Nanobody replacements at the surface of a streptococcal DUF4176 protein

The target is a DUF4176 domain-containing protein from Streptococcus. The site includes helical residues around Tyr47 and Gln92, a strand around Leu171, and a loop running through Thr210 and Pro213.

Target sequence: MQNEWLLMLKGALKSLQIADADIEFLESLALVFSGHPDVFTACHLAYLDEEKAYQYHPIIGASYEFTFDYDLGKVTISRPDGQLDLSLPLFQAFLSYVDLLFGKIYPLGSIVELDKELLPEELVASFARENMDFNVVITGRRALVNNQTAYADYIGYVWPYGMDFETQPLLISNLFVKRVISEGYTDARDKHYCDEELRRAYFYDKIFSTLYPKGEIYED

Starting nanobody: QVQLQESGGGLVQAGGSLRLSCAVSGSSIRYYQMDWYRQAPGKQRELVASLINKALTNYADSVKGRFTITRDNAKNTVYLQMNSLKPEDTAVYYCHALLIRGVTPPDGLGYWGQGTQVTVSS

In silico complex, binder last:
């Protein structure tokens, strides 16, 4: 329910004391990220890698420009009809809510290809030594980790081996999914489970993806 | 296999300074949130400082303005500069790495160092 997720996002941004005009801007941006997971991924990685800027120029719709100032600890987000400034902690909080409420949750049994260009070189070399592809079957979703304070997007196993006596599960993020090779089965019951247990319940319990660790220094 | 080794602890008088180091092997610190925790005798381990990048740092209220977390990616090392030390800062200090970029078995999400003792005398 996209309208409900926007209302919950709005409530979260208000609790972070973000002004109403900036909230409307961020709601529009959240919908862009929801419709374009590759843009969300690229923006997030630019931020983690301390890049100075990231630009998104679609054929249809508004362009966005992100200018990061790591010395001042802020990002300026611009489009043709406006801009806003956010502190980097607020930007991270925004991304964590967007990921929670709008992020993809692929069905169980989906087979996905990981983007080896986004993975650590050491991991890529390890797979090469074992003659493994970067294909994974999803067997669990939003599993609680870190003493049940965060979730990993997926638990999966290297395809085609799956769960066997000699294989280990992998924690996987949507951040590293290059493409979906095969989408697993889903129906209304599965959608209801995802909406109630993996999004709404986590939102109220303040359980976010491991990609956005808040540490244990502060809690509201 | 990721390993964290702390150093730089010791005995220091109140008002003094120490710099702790955490050398990381087996992976690059750029893939992790790097933390310092401390544990005083008879107390629970508490978070002292966190770093994701130079603009995303957080500190416990009890150390704000006195402690600074930094990193050196070329040396694959994280630092905790501790100034204006108080007897209350006496604890074992632990380095911690939390994976934020990568794919791992569940036991590879977090790694702890062995700890280094800091003792602040009156």
């Amino acid at each position: 329910m996209q309208n409900e997720w926007l209302l919950m996002l709005k409530g979260a941004l208000k609790s972070l004391q973000i002004a109403d005009a900036d909230i409307e801007f961020l709601e529009s941006l959240a919908l862009v990220f929801s419709g374009h997971p590759d843009v969300f991924t690229a923006c997030h990685l630019a931020y983690l890698d301390e890049e100075k800027a990231y630009q998104y120029h679609p054929i249809i719709g508004a362009s966005y420009e992100f200018t990061f100032d790591y010395d001042l600890g802020k990002v300026t987000i611009s489009r043709p009809d406006g801009q806003l400034d956010l502190s980097l902690p607020l930007f991270q909080a925004f991304l964590s809510y967007v990921d929670l409420l709008f992020g993809k949750i692929y069905p169980l049994g989906s087979i996905v290809e990981l983007d080896k260009e986004l993975l650590p070189e050491e991991l890529v070399a390890s797979f090469a030594r074992e003659n493994m592809d970067f294909n994974v079957v999803i067997t669990g979703r939003r599993a609680l980790v870190n003493n049940q304070t965060a979730y990993a997007d997926y638990i999966g196993y290297v395809w085609p081996y799956g769960m066997d006596f000699e294989t280990q599960p992998l924690l996987i993020s949507n951040l590293f999914v290059k493409r979906v090779i095969s989408e697993g089965y889903t129906d209304a019951r599965d959608k209801h489970y995802c909406d109630e247990e993996l999004r709404r319940a986590y939102f109220y319990d303040k359980i976010f993806s491991t990609l956005y660790p808040k540490g244990e220094i502060y809690e509201d | 296999q990721v390993q964290l080794q702390e150093s730089g602890g010791g005995l220091v008088q109140a008002g003094g300074s120490l710099r702790l180091s955490c050398a990381v092997s087996g992976s690059s610190i750029r893939y992790y949130q790097m933390d310092w925790y401390r544990q005083a005798p008879g107390k629970q381990r508490e978070l002292v400082a966190s770093l994701i990048n130079k603009a995303l740092t957080n500190y416990a209220d009890s150390v704000k303005g006195r402690f600074t977390i930094t990193r050196d990616n070329a040396k694959n090392t994280v630092y905790l500069q501790m100034n204006s030390l108080k007897p209350e800062d006496t604890a074992v200090y632990y380095c911690h790495a939390l994976l934020i970029r990568g794919v791992t078995p569940p036991d590879g999400l977090g790694y702890w160092g062995q700890g280094t003792q800091v003792t602040v005398s009156s």

The structures and outcomes here are all computed, and nothing has been measured. Numbering is sequential along each chain, not an antibody scheme. Every replacement is in the binder, and each mutant is compared with the template, meaning the best design so far.

The first mutant combines Gln33 to Ala, Asn53 to Leu and Leu98 to Phe, and is expected to strengthen the complex. Ala33 in CDR1 keeps the contact with target Pro213. In CDR2, Asn53 lies against target Glu50, while Leu also reaches Tyr47 and Leu48, suitable partners for a nonpolar side chain. In CDR3, Phe98 trades target Pro213 for Asn146 and Thr210. No single replacement can take the credit, and all three enter the template.

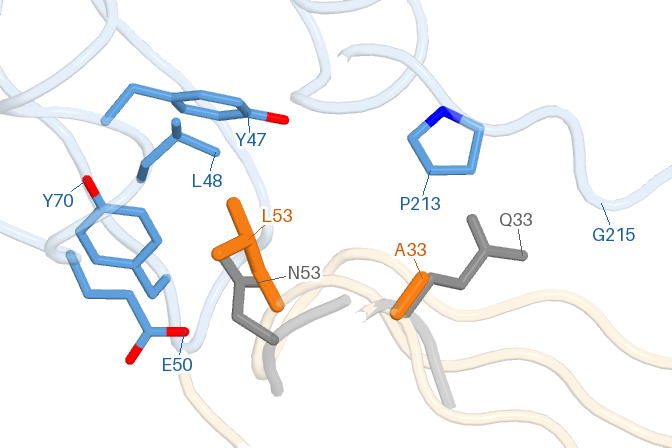
Asn53 to Leu and Gln33 to Ala near target Tyr47, Leu48, Glu50 and Pro213, with old side chains gray, new ones orange and target residues blue. Each close-up shows one of several predicted models, with close polar atoms joined by dashes; the description keeps to bonds found in a majority of the models.

After Lys54 to Val, Leu56 to Ile, Phe98 to Leu and Leu99 to Trp, the binder is predicted to bind far more loosely. No reliable pose emerges. Val cannot reproduce the salt bridge from Lys54 to target Asp71, but any of the four could be responsible. The template stays.

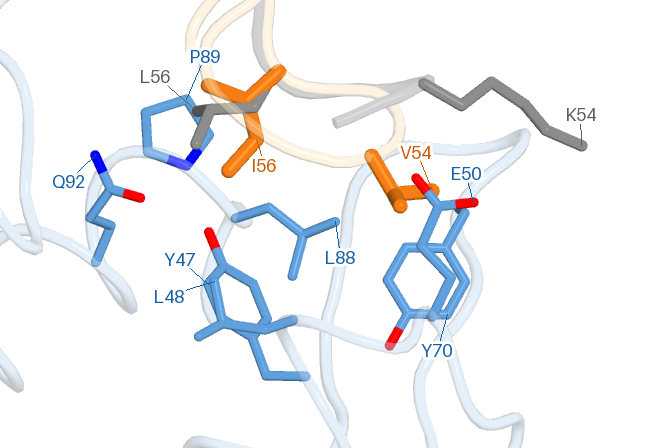
Lys54 to Val and Leu56 to Ile, overlaid on the earlier pose near target Glu50, Tyr70, Pro89 and Gln92.

Predicted binding after Gly102 to Leu alone is sharply reduced. This CDR3 glycine only grazes target Pro120, Leu171 and Phe176, and the mutant has no dependable placement. Perhaps the loop, as it sits in this template, cannot accommodate a side chain there.

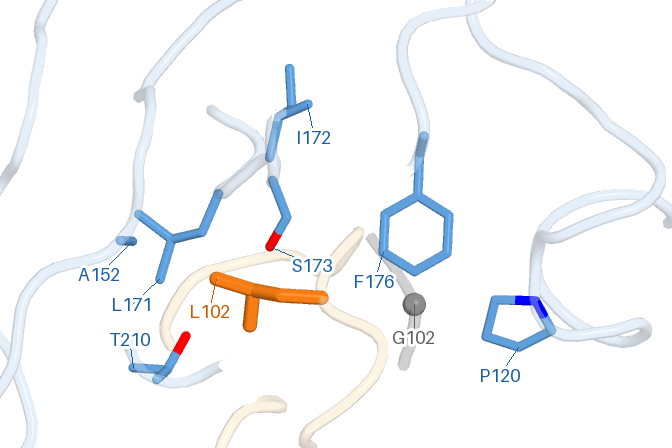
Gly102 to Leu near target Leu171, Ser173 and Phe176.

In models of the complex, the mutant with Tyr31 to Trp, Ile100 to Thr and Gly102 to Leu binds much less favorably than the template. Tyr31 ordinarily rests on target Pro120 and Ile100 on Pro213. With the pose uncertain again, we learn only that these two companions do not rescue Leu102 here.

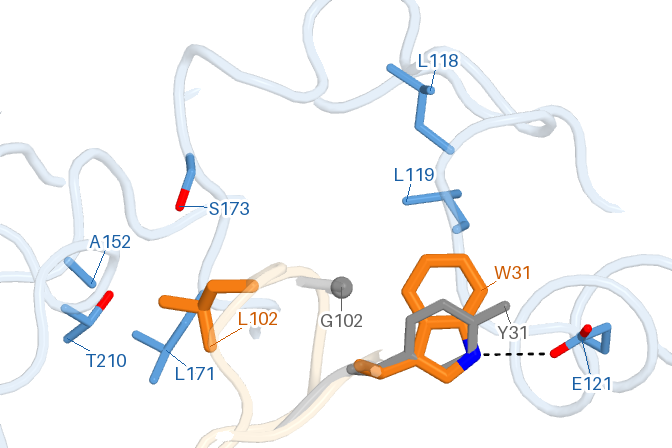
Gly102 to Leu and Tyr31 to Trp, with target Leu118, Leu119, Leu171 and Ser173.

Judged against the template, Ser27 to Lys, Phe98 to Asp and Ile100 to Tyr together greatly diminish predicted binding. In the template, Ser27 hydrogen bonds to target Glu122, Phe98 lies against Asn146 and Thr210, and Ile100 meets Pro213. Burying a charge at 98 could be costly, but that is a guess without a trustworthy pose. None is kept.

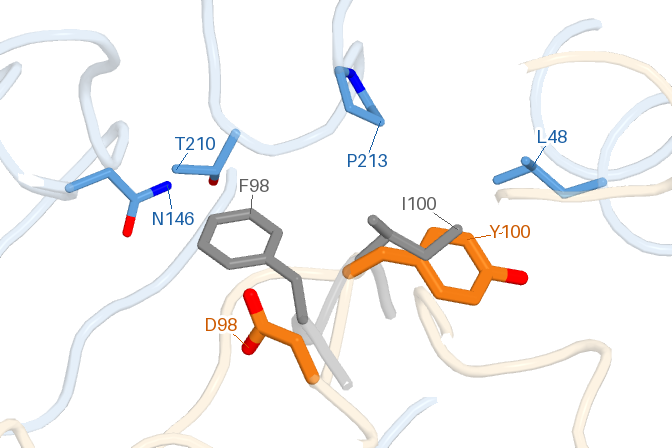
Ile100 to Tyr and Phe98 to Asp near target Asn146, Thr210 and Pro213.

Ile52 to Phe is expected to make the complex stronger. Ile at this CDR2 position meets only target Pro213, whereas the ring also reaches Leu48 and Gln92. It seems to bridge the space between the target's helices and its loop. Phe52 joins the template.

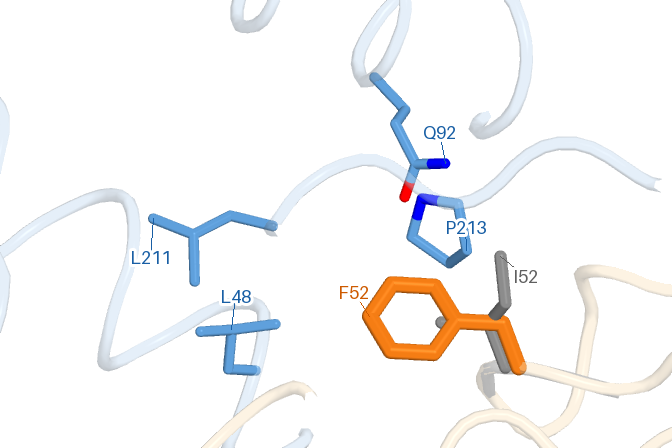
Ile52 to Phe among target Leu48, Gln92 and Pro213.

After Lys54 to Ser, Ile100 to Thr, Gly102 to Leu and Gly110 to Glu, the binder is predicted to bind tighter. The pose shifts, and Leu102 now nestles against target Ala152, Leu171, Ile172 and Thr210, with backbone hydrogen bonds to Ser173. Thr100 gives up target Leu211, keeps Pro213 and makes a backbone hydrogen bond to Thr210. Ser54 keeps its backbone bond to target Glu50 but loses Tyr70 and the Asp71 salt bridge. Position 110 has no lasting contact before or after.

All four are carried forward. Leu102 fares badly twice on the previous template, so its value apparently depends on context. Phe52, the companion replacements or both may allow the new seating.

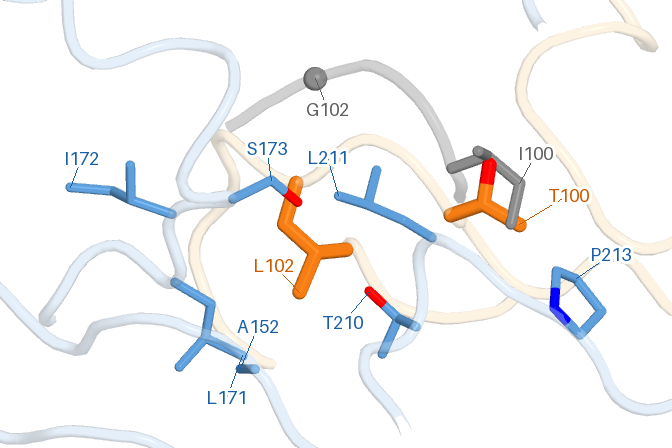
Gly102 to Leu and Ile100 to Thr near target Ala152, Leu171, Ser173, Thr210 and Pro213.

Modelled binding after Thr100 to Leu is greatly reduced, so Thr stays. Leu retains both the backbone bond to target Thr210 and the contact with Pro213, though binder Phe98 loses target Val145. The contacts do little to explain so large a drop.

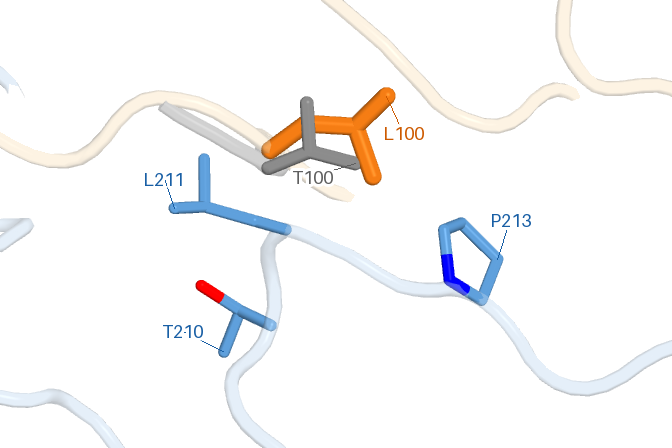
Thr100 to Leu beside target Thr210, Leu211 and Pro213.

In the modelled complex, the Leu56 to Ala mutant binds about as favorably as the template. Leu in this CDR2 position covers target Pro89 and Gln92, while Ala merely brushes the surface. Binder Ala55 moves from target Leu88 to Gln92, perhaps compensating, and Ser54 loses its bond to Glu50. The larger side chain seems dispensable, but the template keeps it.

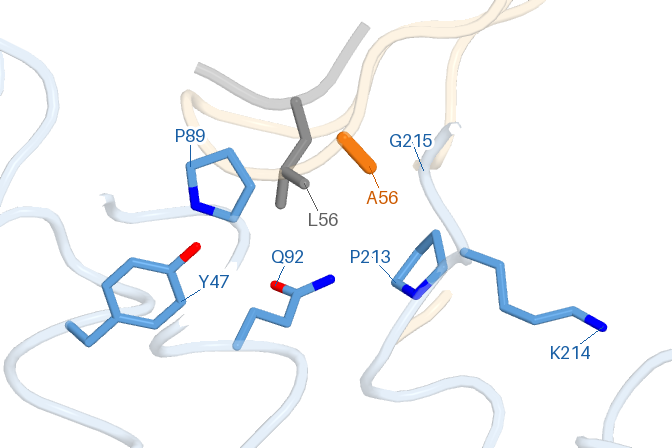
Leu56 to Ala near target Pro89, Gln92 and Pro213.

Against the template, the combination of Phe52 to Ile, Leu53 to Trp, Leu102 to Ile and Val103 to Phe gives far poorer predicted binding, with no credible pose. It removes the Phe52 ring, enlarges the side chain facing target Tyr47 and Leu48, and alters both CDR3 residues beside target Leu171. The blame cannot be apportioned, and the set is dropped.

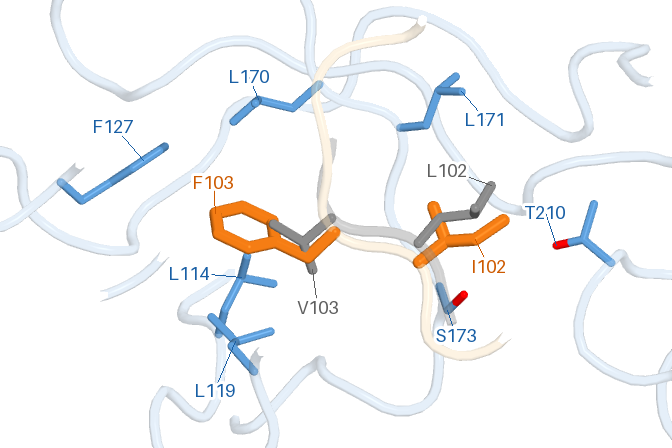
Val103 to Phe and Leu102 to Ile near target Leu119, Leu170, Leu171 and Ser173.

Phe52 to Trp is expected to weaken the complex. The larger ring leaves target Leu48 and Gln92 and lies along the loop from Thr210 to Pro213. Binder Ala33 and Thr100 lose target Pro213, and Phe98 loses Val145. Trp is probably too bulky to sit where Phe does.

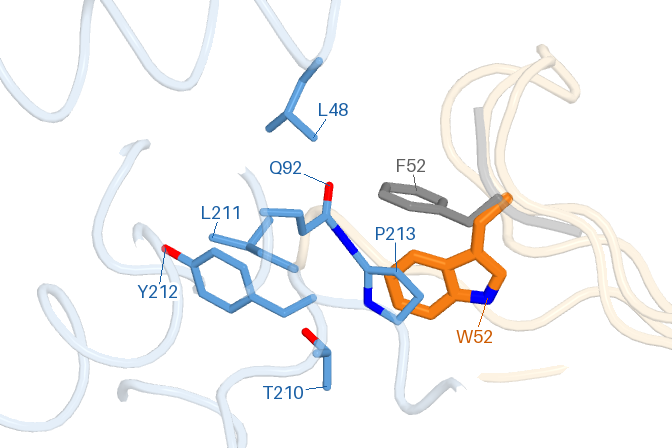
Phe52 to Trp with target Leu48, Gln92 and Thr210 through Pro213.

After Phe52 to Leu, Ser54 to Met and Arg101 to Tyr, binding is expected to be much looser, and the binder cannot be placed reliably. In the template, Arg101 of CDR3 forms a salt bridge with target Asp49, hydrogen bonds to the Leu48 backbone and lies against Phe176 and Leu211. Tyr cannot supply that charge, though losing Phe52 may matter as much. The template is unchanged.

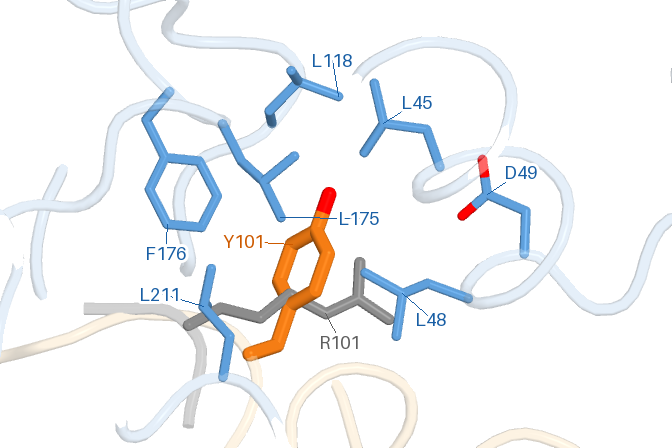
Arg101 to Tyr near target Leu48, Asp49, Phe176 and Leu211.

Predicted binding after Leu53 to Ala is reduced. Leu covers target Tyr47 and Leu48, while Ala only skims Tyr47, and neighboring Ser54 exchanges its bond to target Glu50 for contact with Tyr70. This suggests that nonpolar bulk at 53 earns its place, and Leu stays.

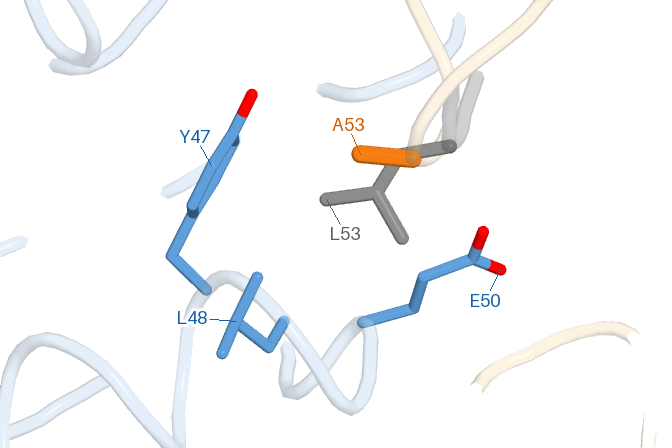
Leu53 to Ala beside target Tyr47, Leu48 and Glu50.

In the computed complex, the Phe52 to Thr mutant binds far less favorably than the template. Thr reaches only target Pro213, and binder Leu53 slips off Leu48 toward Glu50. A short, polar side chain presumably leaves the space unfilled, so Phe remains.

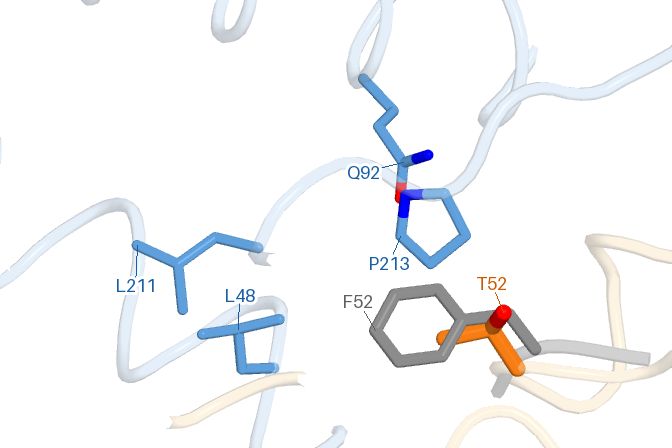
Phe52 to Thr among target Leu48, Gln92 and Pro213.

Compared with the template, Leu53 to Gln, Leu102 to Ile, Val103 to Phe and Asp107 to Pro together diminish predicted binding. Gln53 hydrogen bonds to the target Tyr47 backbone but loses Leu48. Ile102 keeps the bonds to target Ser173 but loses Ile172. Phe103 reaches more nonpolar target residues, including Leu114 and Phe127, yet lacks the backbone bond Val makes with Leu171. Pro107 gives up a faint contact with target Gln168. The added packing does not appear to cover the losses, and none is kept.

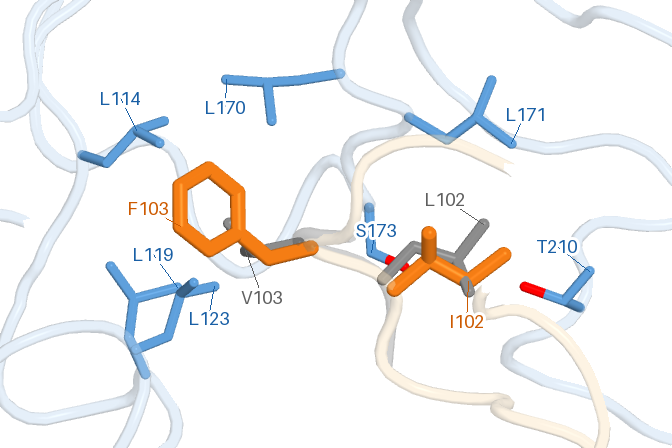
Val103 to Phe and Leu102 to Ile with target Leu114, Leu119, Leu123, Leu171 and Ser173.

The best design is therefore the seventh mutant, carrying Ala33, Phe52, Leu53, Ser54, Phe98, Thr100, Leu102 and Glu110. Its modelled interface is confident, and it is predicted to bind far better than the starting nanobody.

Final sequence: QVQLQESGGGLVQAGGSLRLSCAVSGSSIRYYAMDWYRQAPGKQRELVASLFLSALTNYADSVKGRFTITRDNAKNTVYLQMNSLKPEDTAVYYCHAFLTRLVTPPDGLEYWGQGTQVTVSS

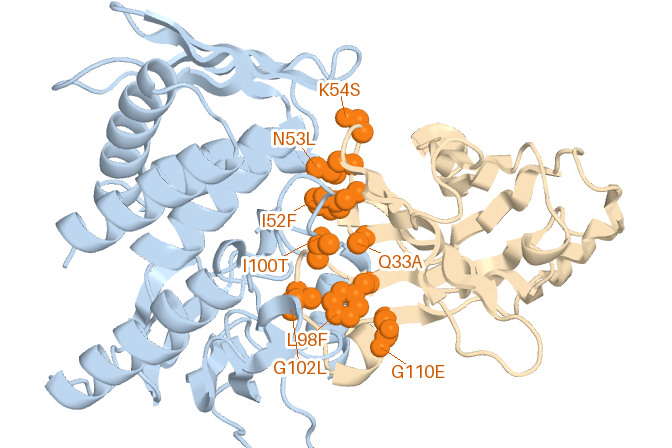
The final complex, with the target pale blue, the binder pale orange and side chains that differ from the start as orange spheres.

For this target, the predictions favor two cooperating patches. In CDR2, they want Phe at 52 spanning target Leu48, Gln92 and Pro213, and a nonpolar side chain such as Leu at 53 over Tyr47 and Leu48. Position 56 tolerates trimming. In CDR3, they favor Thr100 by target Thr210 and, in the shifted pose, Leu102 and Val103 packing while their backbones pair with target Ser173 and Leu171. Binder Arg101 and framework Arg71 complement target Asp49 and Glu50, though neither is tested alone. The models argue against Trp or Thr at 52, Ala at 53, Leu at 100, and assuming that Leu102 works regardless of its surroundings.